Minibinder edits against an archaeal ferritin-like diiron domain-containing protein

The target is a ferritin-like diiron domain-containing protein from Archaea.

Target sequence: MLRKKAKKECYNPEKKARRKVFMLLAISIQYIRRVILLGDNKPSKKIVEMIQAALTTEHQANIQYLSHAEIVDGFDSEPIIAKLKEIADDEKGHQAKLRELLGDYLGEVPTMEIAKTKKAGSVKEILETNLVDEKQAVKDYTAVMEQLKAEKAELPYAFLTAEHTIRHIIMDECEHIAELKKLLAVKP

Starting minibinder: MSNKEKIEIDIEKALRAIFKVEDIIQDAKDNGDGDLDFDKIKKLTKKVTKLAAEIAEYEEKIRKENS

Every structure and every effect on binding described here comes from computation, not from experiment.

The first mutant carries p.Asp27Glu, in the binder's first helix, where Asp27 has no lasting contact with the target. The calculation is indifferent to the edit. Glu27 is no more engaged, so a slightly longer acid probably matters little here. The parent sequence, meaning the best design so far, is still the starting one.

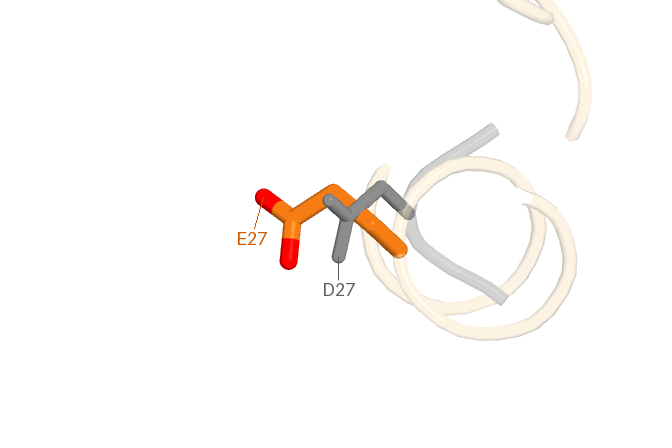
The site of p.Asp27Glu, with no target residue near enough to draw; in close-ups the old side chain is gray, the new one orange and target residues blue. Throughout, dashed lines are the polar contacts of just the one model drawn; the discussion ignores those that don't recur across predictions.

The next mutant combines p.Phe19Met, p.Phe38Val and p.Ile41Arg. Phe19, in the first helix, lies against target Leu160 and His164. In the second helix, Phe38 covers target Arg18, Val21 and Phe22, and Ile41 also meets Phe22. The set is strongly disfavored by the calculation and is dropped. No reliable bound arrangement emerges. Removing aromatic rings and putting a charge beside target Phe22 could all spoil nonpolar packing, but their effects cannot be separated.

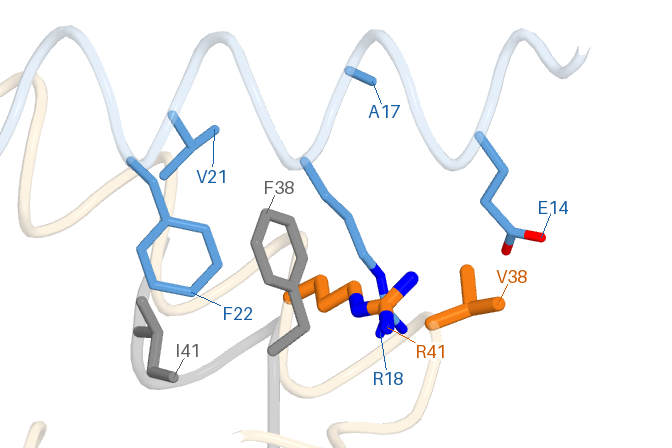
p.Phe38Val and p.Ile41Arg, laid onto the parent's pose, with target Glu14, Ala17, Arg18, Val21 and Phe22.

The edit p.Leu15Gln changes a first-helix residue that rests on target Ile36 and Leu160. It is predicted to boost binding greatly, and this mutant becomes the parent sequence. Gln15 keeps that packing and adds a hydrogen bond to target Thr161. Elsewhere, binder Glu8 reaches target Pro156, binder Ile11 reaches target Val35, and binder Glu12 forms a salt bridge with target Lys152, while the bridge from binder Lys4 to target Asp40 is lost. Glutamine likely suits the site because its stem can pack against nonpolar neighbors while its amide pairs with a threonine, which leucine cannot do.

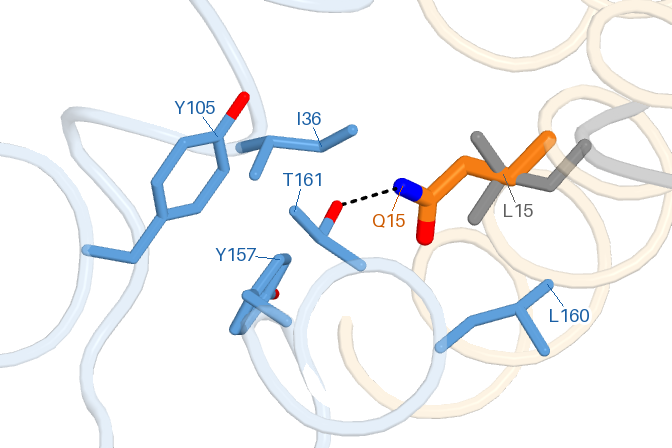
p.Leu15Gln with target Ile36, Tyr105, Tyr157, Leu160 and Thr161.

Another mutant joins p.Phe19Met with p.Val21Leu and p.Lys42Asn. In the parent sequence, Phe19 sits on target Leu160 and His164, binder Val21 grazes target Leu25, and Lys42 grazes the target's own Val21. The result is a large predicted loss, and none of the edits is kept. Met19 has the same partners, Leu21 packs more fully on Leu25, and Asn42 stays marginal. Binder Glu8 leaves target Pro156, and the salt bridges revert to the starting pattern. The binder may be shifting on the target, though no single edit can be blamed.

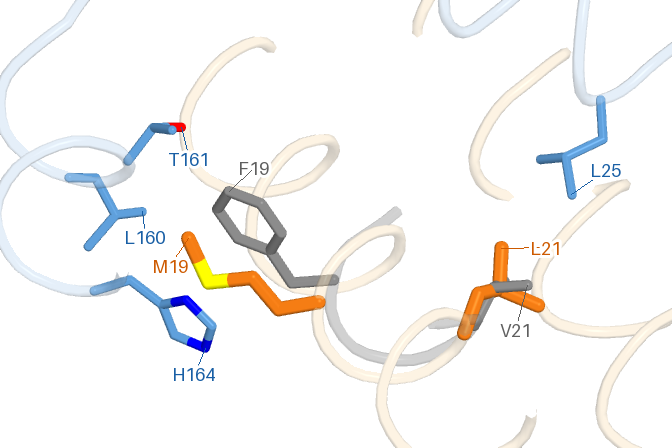
p.Phe19Met and p.Val21Leu with target Leu25, Leu160, Thr161 and His164.

The edits p.Glu12Met, p.Ile25Val and p.Ala52Glu come together. Glu12 pairs with target Lys152 and leans on Leu160, Ile25 only brushes target Phe22, and Ala52, in the second helix, fits against target Tyr31 and Ile32. The combination is predicted to destabilize the complex severely and is set aside. The binder finds no dependable placement. A charged glutamate in alanine's small, nonpolar space is a plausible cause, as is the missing acid at position 12.

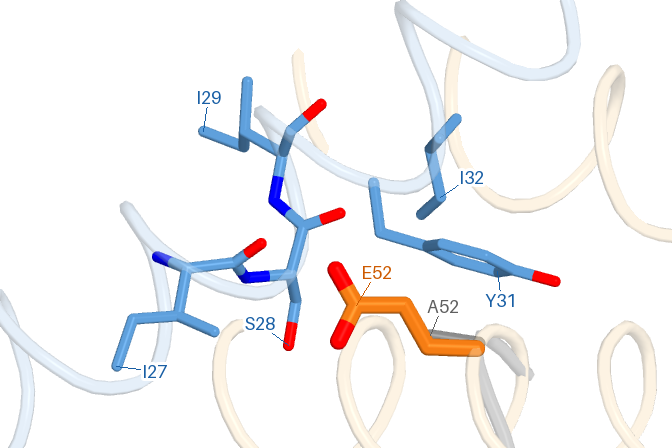
p.Ala52Glu, laid onto the parent's pose, with target Ile27, Ser28, Ile29, Tyr31 and Ile32.

A single edit, p.Glu12His, again replaces the glutamate that meets target Lys152 and Leu160. It is predicted to weaken binding sharply, so Glu12 stays. His12 still touches Leu160 and hydrogen-bonds to the backbone of target Pro156, but the Lys152 bridge is gone and binder Ala14 slips off target Ile32. The bridge from binder Lys4 to target Asp40 returns. The new bonds evidently do not compensate, perhaps because a rigid, mostly neutral ring fits here less well than a flexible acid.

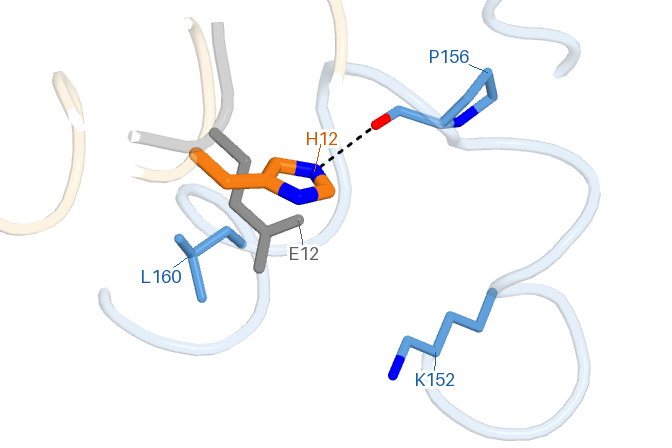
p.Glu12His with target Lys152, Pro156 and Leu160.

One helical turn along, p.Arg16His replaces an arginine that lies on target Leu160, close to the like charge of target Lys152. The calculation heavily disfavors it, and Arg16 is retained. His16 keeps the Leu160 contact and relieves the charge opposition. Binder Phe19, Glu22 and Lys4 gain contacts with target Thr161, Lys97 and Asp40, respectively, but binder Glu12 loses Lys152 and Ala14 loses Ile32. Arginine's long stem may help seat the helix, which would matter more than the nearby repulsion.

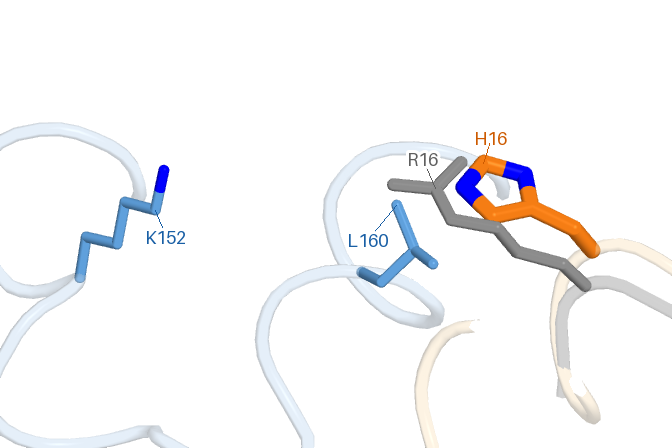
p.Arg16His with target Lys152 and Leu160.

Near the binder's N terminus, p.Lys4Leu alters a lysine that is only lightly in touch with target Asp40 and Tyr157. The edit is predicted to diminish binding and is not adopted. Leu4 skims Tyr157 alone. It probably gives up a loose attraction to the aspartate without gaining useful nonpolar packing.

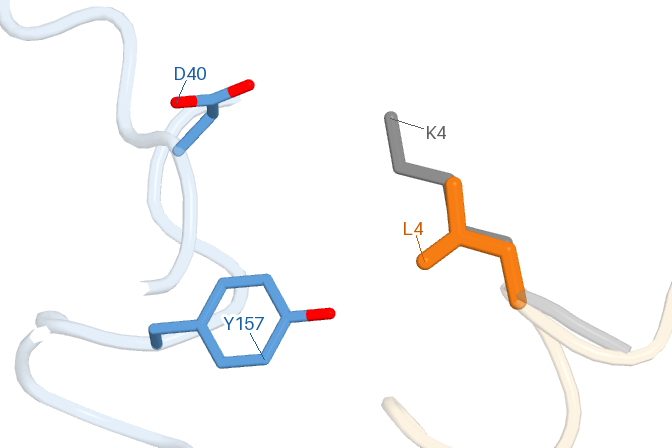
p.Lys4Leu with target Asp40 and Tyr157.

The following mutant has p.Ile7Tyr, p.Glu8Thr and p.Thr45Glu. Ile7 brushes target Val35 and Tyr157, Glu8 lies along the target's loop residues Pro156 and Tyr157, and Thr45, in the second helix, sits on target Val21 and Leu25. A large loss is predicted, leaving the parent sequence unchanged. Neither Tyr7 nor Thr8 holds a contact, and Glu45 trades Leu25 for Leu24. Binder Thr49 loses its hydrogen bond to target Ser28, and binder Ala52 lifts off target Tyr31 and Ile32. Threonine may be too short to reach the loop, and glutamate may suit the nonpolar patch poorly, but neither is tested alone.

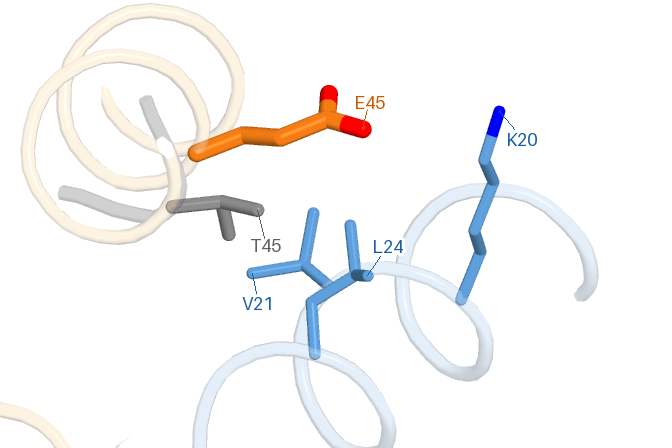
p.Thr45Glu, with the old binder laid onto the new pose, beside target Lys20, Val21 and Leu24.

Next come p.Glu8Leu, p.Gln26Glu and p.Asp33Glu. Glu8 contacts target Pro156 and Tyr157, while Gln26 in the first helix and Asp33 in the connecting loop have no regular target partner. The mutant is favored by the calculation, and all its edits enter the parent sequence. Leu8 packs on the same loop residues, and Glu26 and Glu33 stay clear of the target. Leucine is a natural match for proline and tyrosine rings, although the other edits may contribute. The predicted gain comes even though binder Ala14 and Ala52 loosen from target Ile32 and Tyr31, respectively, and binder Glu12 loses its bridge to target Lys152. That bridge therefore seems dispensable.

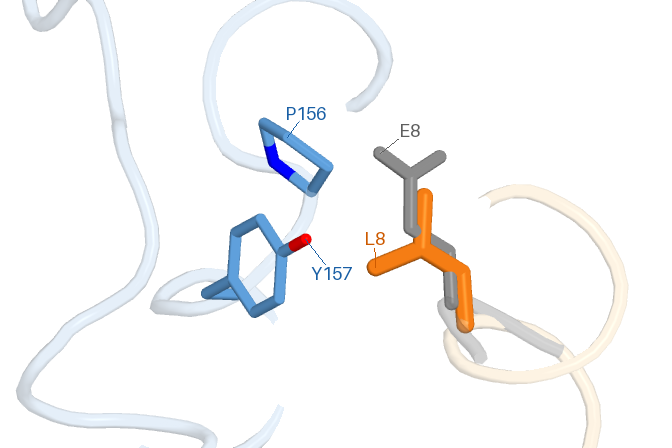
p.Glu8Leu with target Pro156 and Tyr157.

The edit p.Ala14Asn acts on a first-helix alanine that now just reaches target Ile32. It is predicted to destabilize the complex markedly and is discarded. Asn14 packs on Ile32, but the hydrogen bond between binder Thr49 and target Ser28 disappears. A larger, polar side chain here may push the neighboring helix out of position, so the added contact comes at a cost.

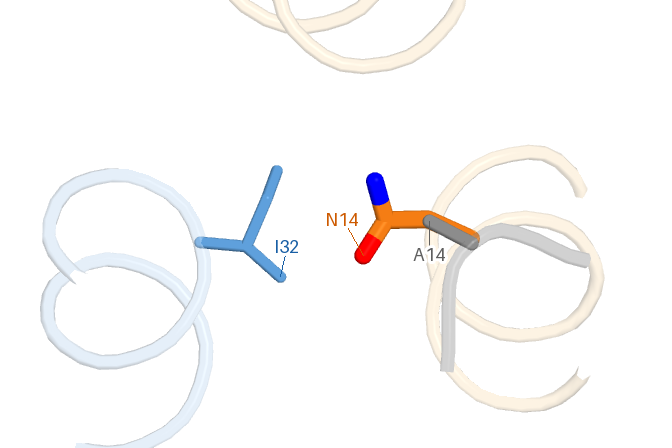
p.Ala14Asn with target Ile32.

Toward the end of the second helix, p.Glu59Gln neutralizes a residue that hydrogen-bonds to target Tyr31 and forms a salt bridge with target Arg34. Predicted binding is essentially unchanged, and Glu59 remains. Gln59 preserves the hydrogen bond and exchanges the bridge for packing on target Val35. Either the bridge contributes little or the new contact offsets its loss.

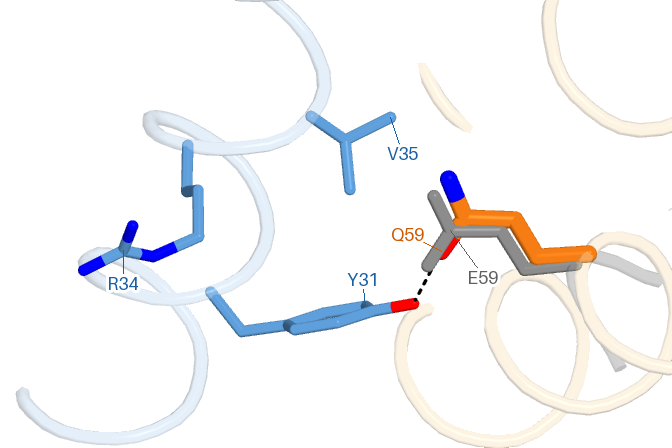
p.Glu59Gln with target Tyr31, Arg34 and Val35.

With p.Ile7Leu, the residue changed is one that barely reaches target Val35. The calculation shows no clear preference, so Ile7 stays. Leu7 grazes target Tyr157 instead, and the backbone hydrogen bond from binder Ala56 to target Tyr31 is lost. Position 7 seems peripheral enough to accept either isomer.

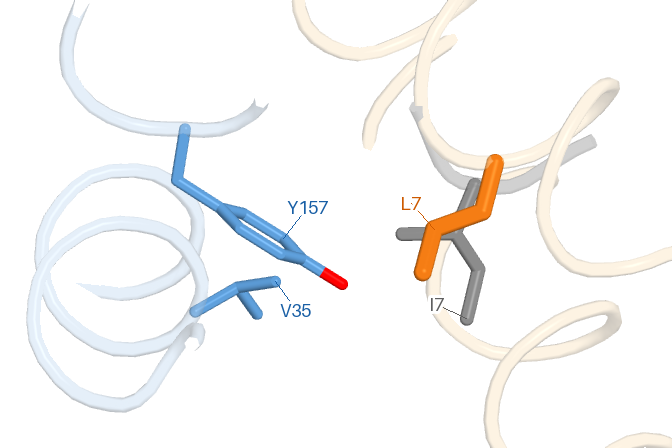
p.Ile7Leu with target Val35 and Tyr157.

The edit p.Phe38Met replaces the ring lying over target Arg18, Val21 and Phe22. It is predicted to be about neutral and is not carried forward. Met38 covers the same residues, and binder Lys42 settles against target Val21. A long, flexible nonpolar chain can apparently stand in for the aromatic ring.

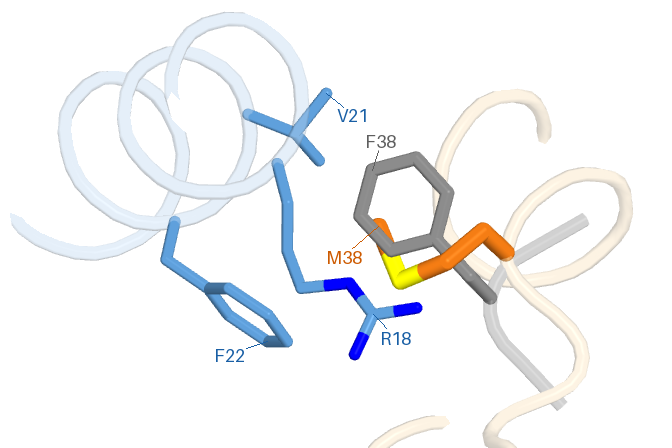
p.Phe38Met with target Arg18, Val21 and Phe22.

On its own, p.Ile25Val shortens a side chain at the fringe of target Phe22. Predicted binding hardly moves, and the parent sequence keeps Ile25. Val25 has no persistent target contact, suggesting that the original one was worth little. This also points to p.Glu12Met or p.Ala52Glu as the trouble in the earlier combination, although the parent has changed since then.

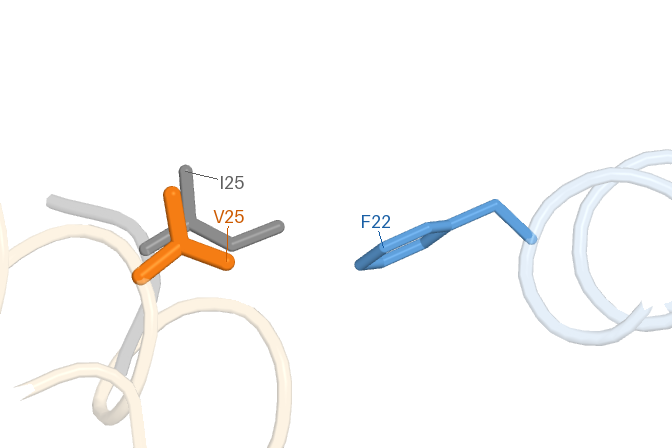
p.Ile25Val with target Phe22.

In p.Ala56Phe, the original second-helix residue touches target Tyr31 and makes a backbone hydrogen bond with it. The calculation rates the mutant level with the parent sequence, which stays as it is. Phe56 keeps both interactions and finds no new partner. A backbone bond needs no particular side chain, and the ring seems to have room without adding anything useful.

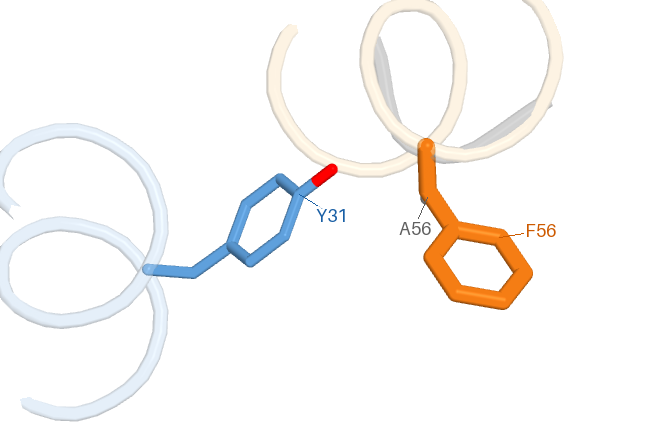
p.Ala56Phe with target Tyr31.

A further mutant groups p.Leu8Arg, p.Arg16Gln and p.Thr49Ser. Leu8 rests on target Pro156 and Tyr157, Arg16 on target Leu160, and Thr49 hydrogen-bonds to target Ser28. Together the edits are predicted to weaken binding substantially, and none is retained. Arg8 holds only Tyr157, Gln16 hardly reaches Leu160, and Ser49 touches target Leu24 instead of bonding to Ser28. Binder Ala52 regains target Tyr31. Each edited site gives something up, so the predicted loss may well be shared.

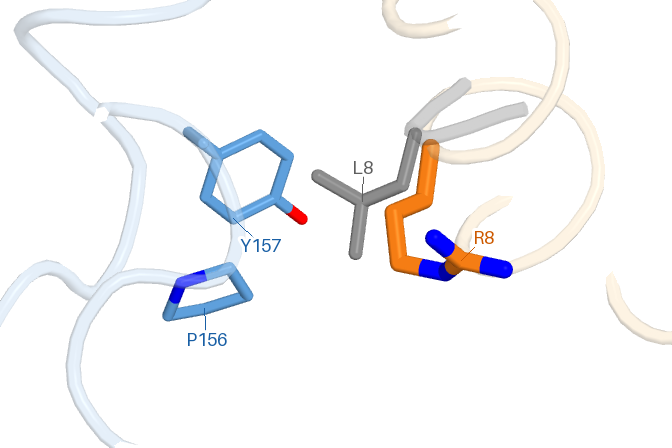
p.Leu8Arg with target Pro156 and Tyr157.

The edits p.Ala14His, p.Ile18Val and p.Phe38Tyr are also tried together. Ala14 skims target Ile32, binder Ile18 packs on target Ile29, and Phe38 spans target Arg18, Val21 and Phe22. The mutant is predicted to diminish binding and does not replace the parent sequence. His14 packs on Ile29 and Ile32 and hydrogen-bonds to target Ser28, while binder Thr49 loses its own bond to that serine. Val18 keeps Ile29, Tyr38 loses Phe22, and binder Ile55 gains Ile32. As with asparagine, a bigger residue at position 14 may displace Thr49, though the other edits could also be responsible.

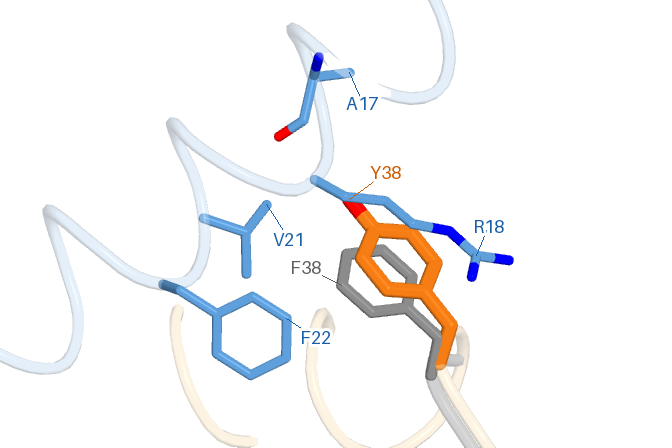
p.Phe38Tyr with target Ala17, Arg18, Val21 and Phe22.

The best design overall carries p.Glu8Leu, p.Leu15Gln, p.Gln26Glu and p.Asp33Glu. It is predicted to bind far more strongly than the starting design, with a confidently modelled interface.

Final sequence: MSNKEKILIDIEKAQRAIFKVEDIIEDAKDNGEGDLDFDKIKKLTKKVTKLAAEIAEYEEKIRKENS

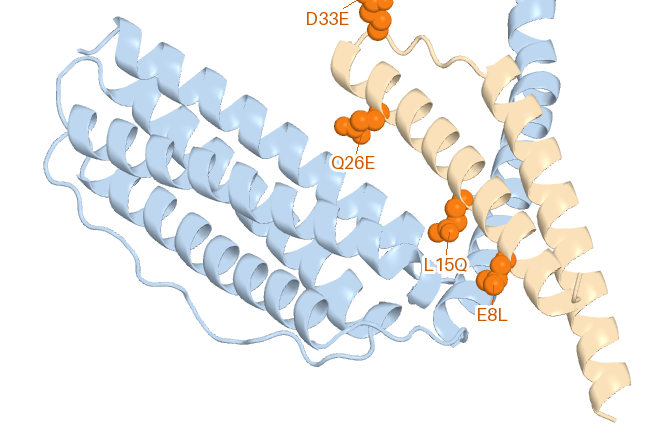
The whole final complex, with the target pale blue, the binder pale orange and the side chains that differ from the start as orange spheres.

The predictions favor a binder that covers this target's largely nonpolar surface and meets its polar groups at selected points. On the binder's first helix, Leu8 and Ile11 cover target Pro156, Tyr157 and Ile36, while Glu12, Gln15, Arg16 and Phe19 surround target Leu160. The clearest preference is for glutamine at position 15, where it both packs and hydrogen-bonds to target Thr161. Long, flexible side chains are preferred to histidine at positions 12 and 16, and lysine to leucine at position 4. Binder Ile18 and Val21 continue the packing onto target Ile29 and Leu25.

On the second helix, the predictions accept phenylalanine or methionine at position 38, with Ile41, Thr45 and Val48 completing the cover over target Val21, Phe22 and Leu25. They favor keeping the hydrogen bond from Thr49 to target Ser28, whose loss repeatedly accompanies weaker predicted binding. Ala52, Ile55, Ala56 and Glu59 line the target helix from Ser28 to Val35, with leeway at binder positions 56 and 59. Larger polar residues at position 14 are best avoided. So, on the weaker evidence of combined edits, are methionine at position 19 and new charges at positions 41, 45 and 52.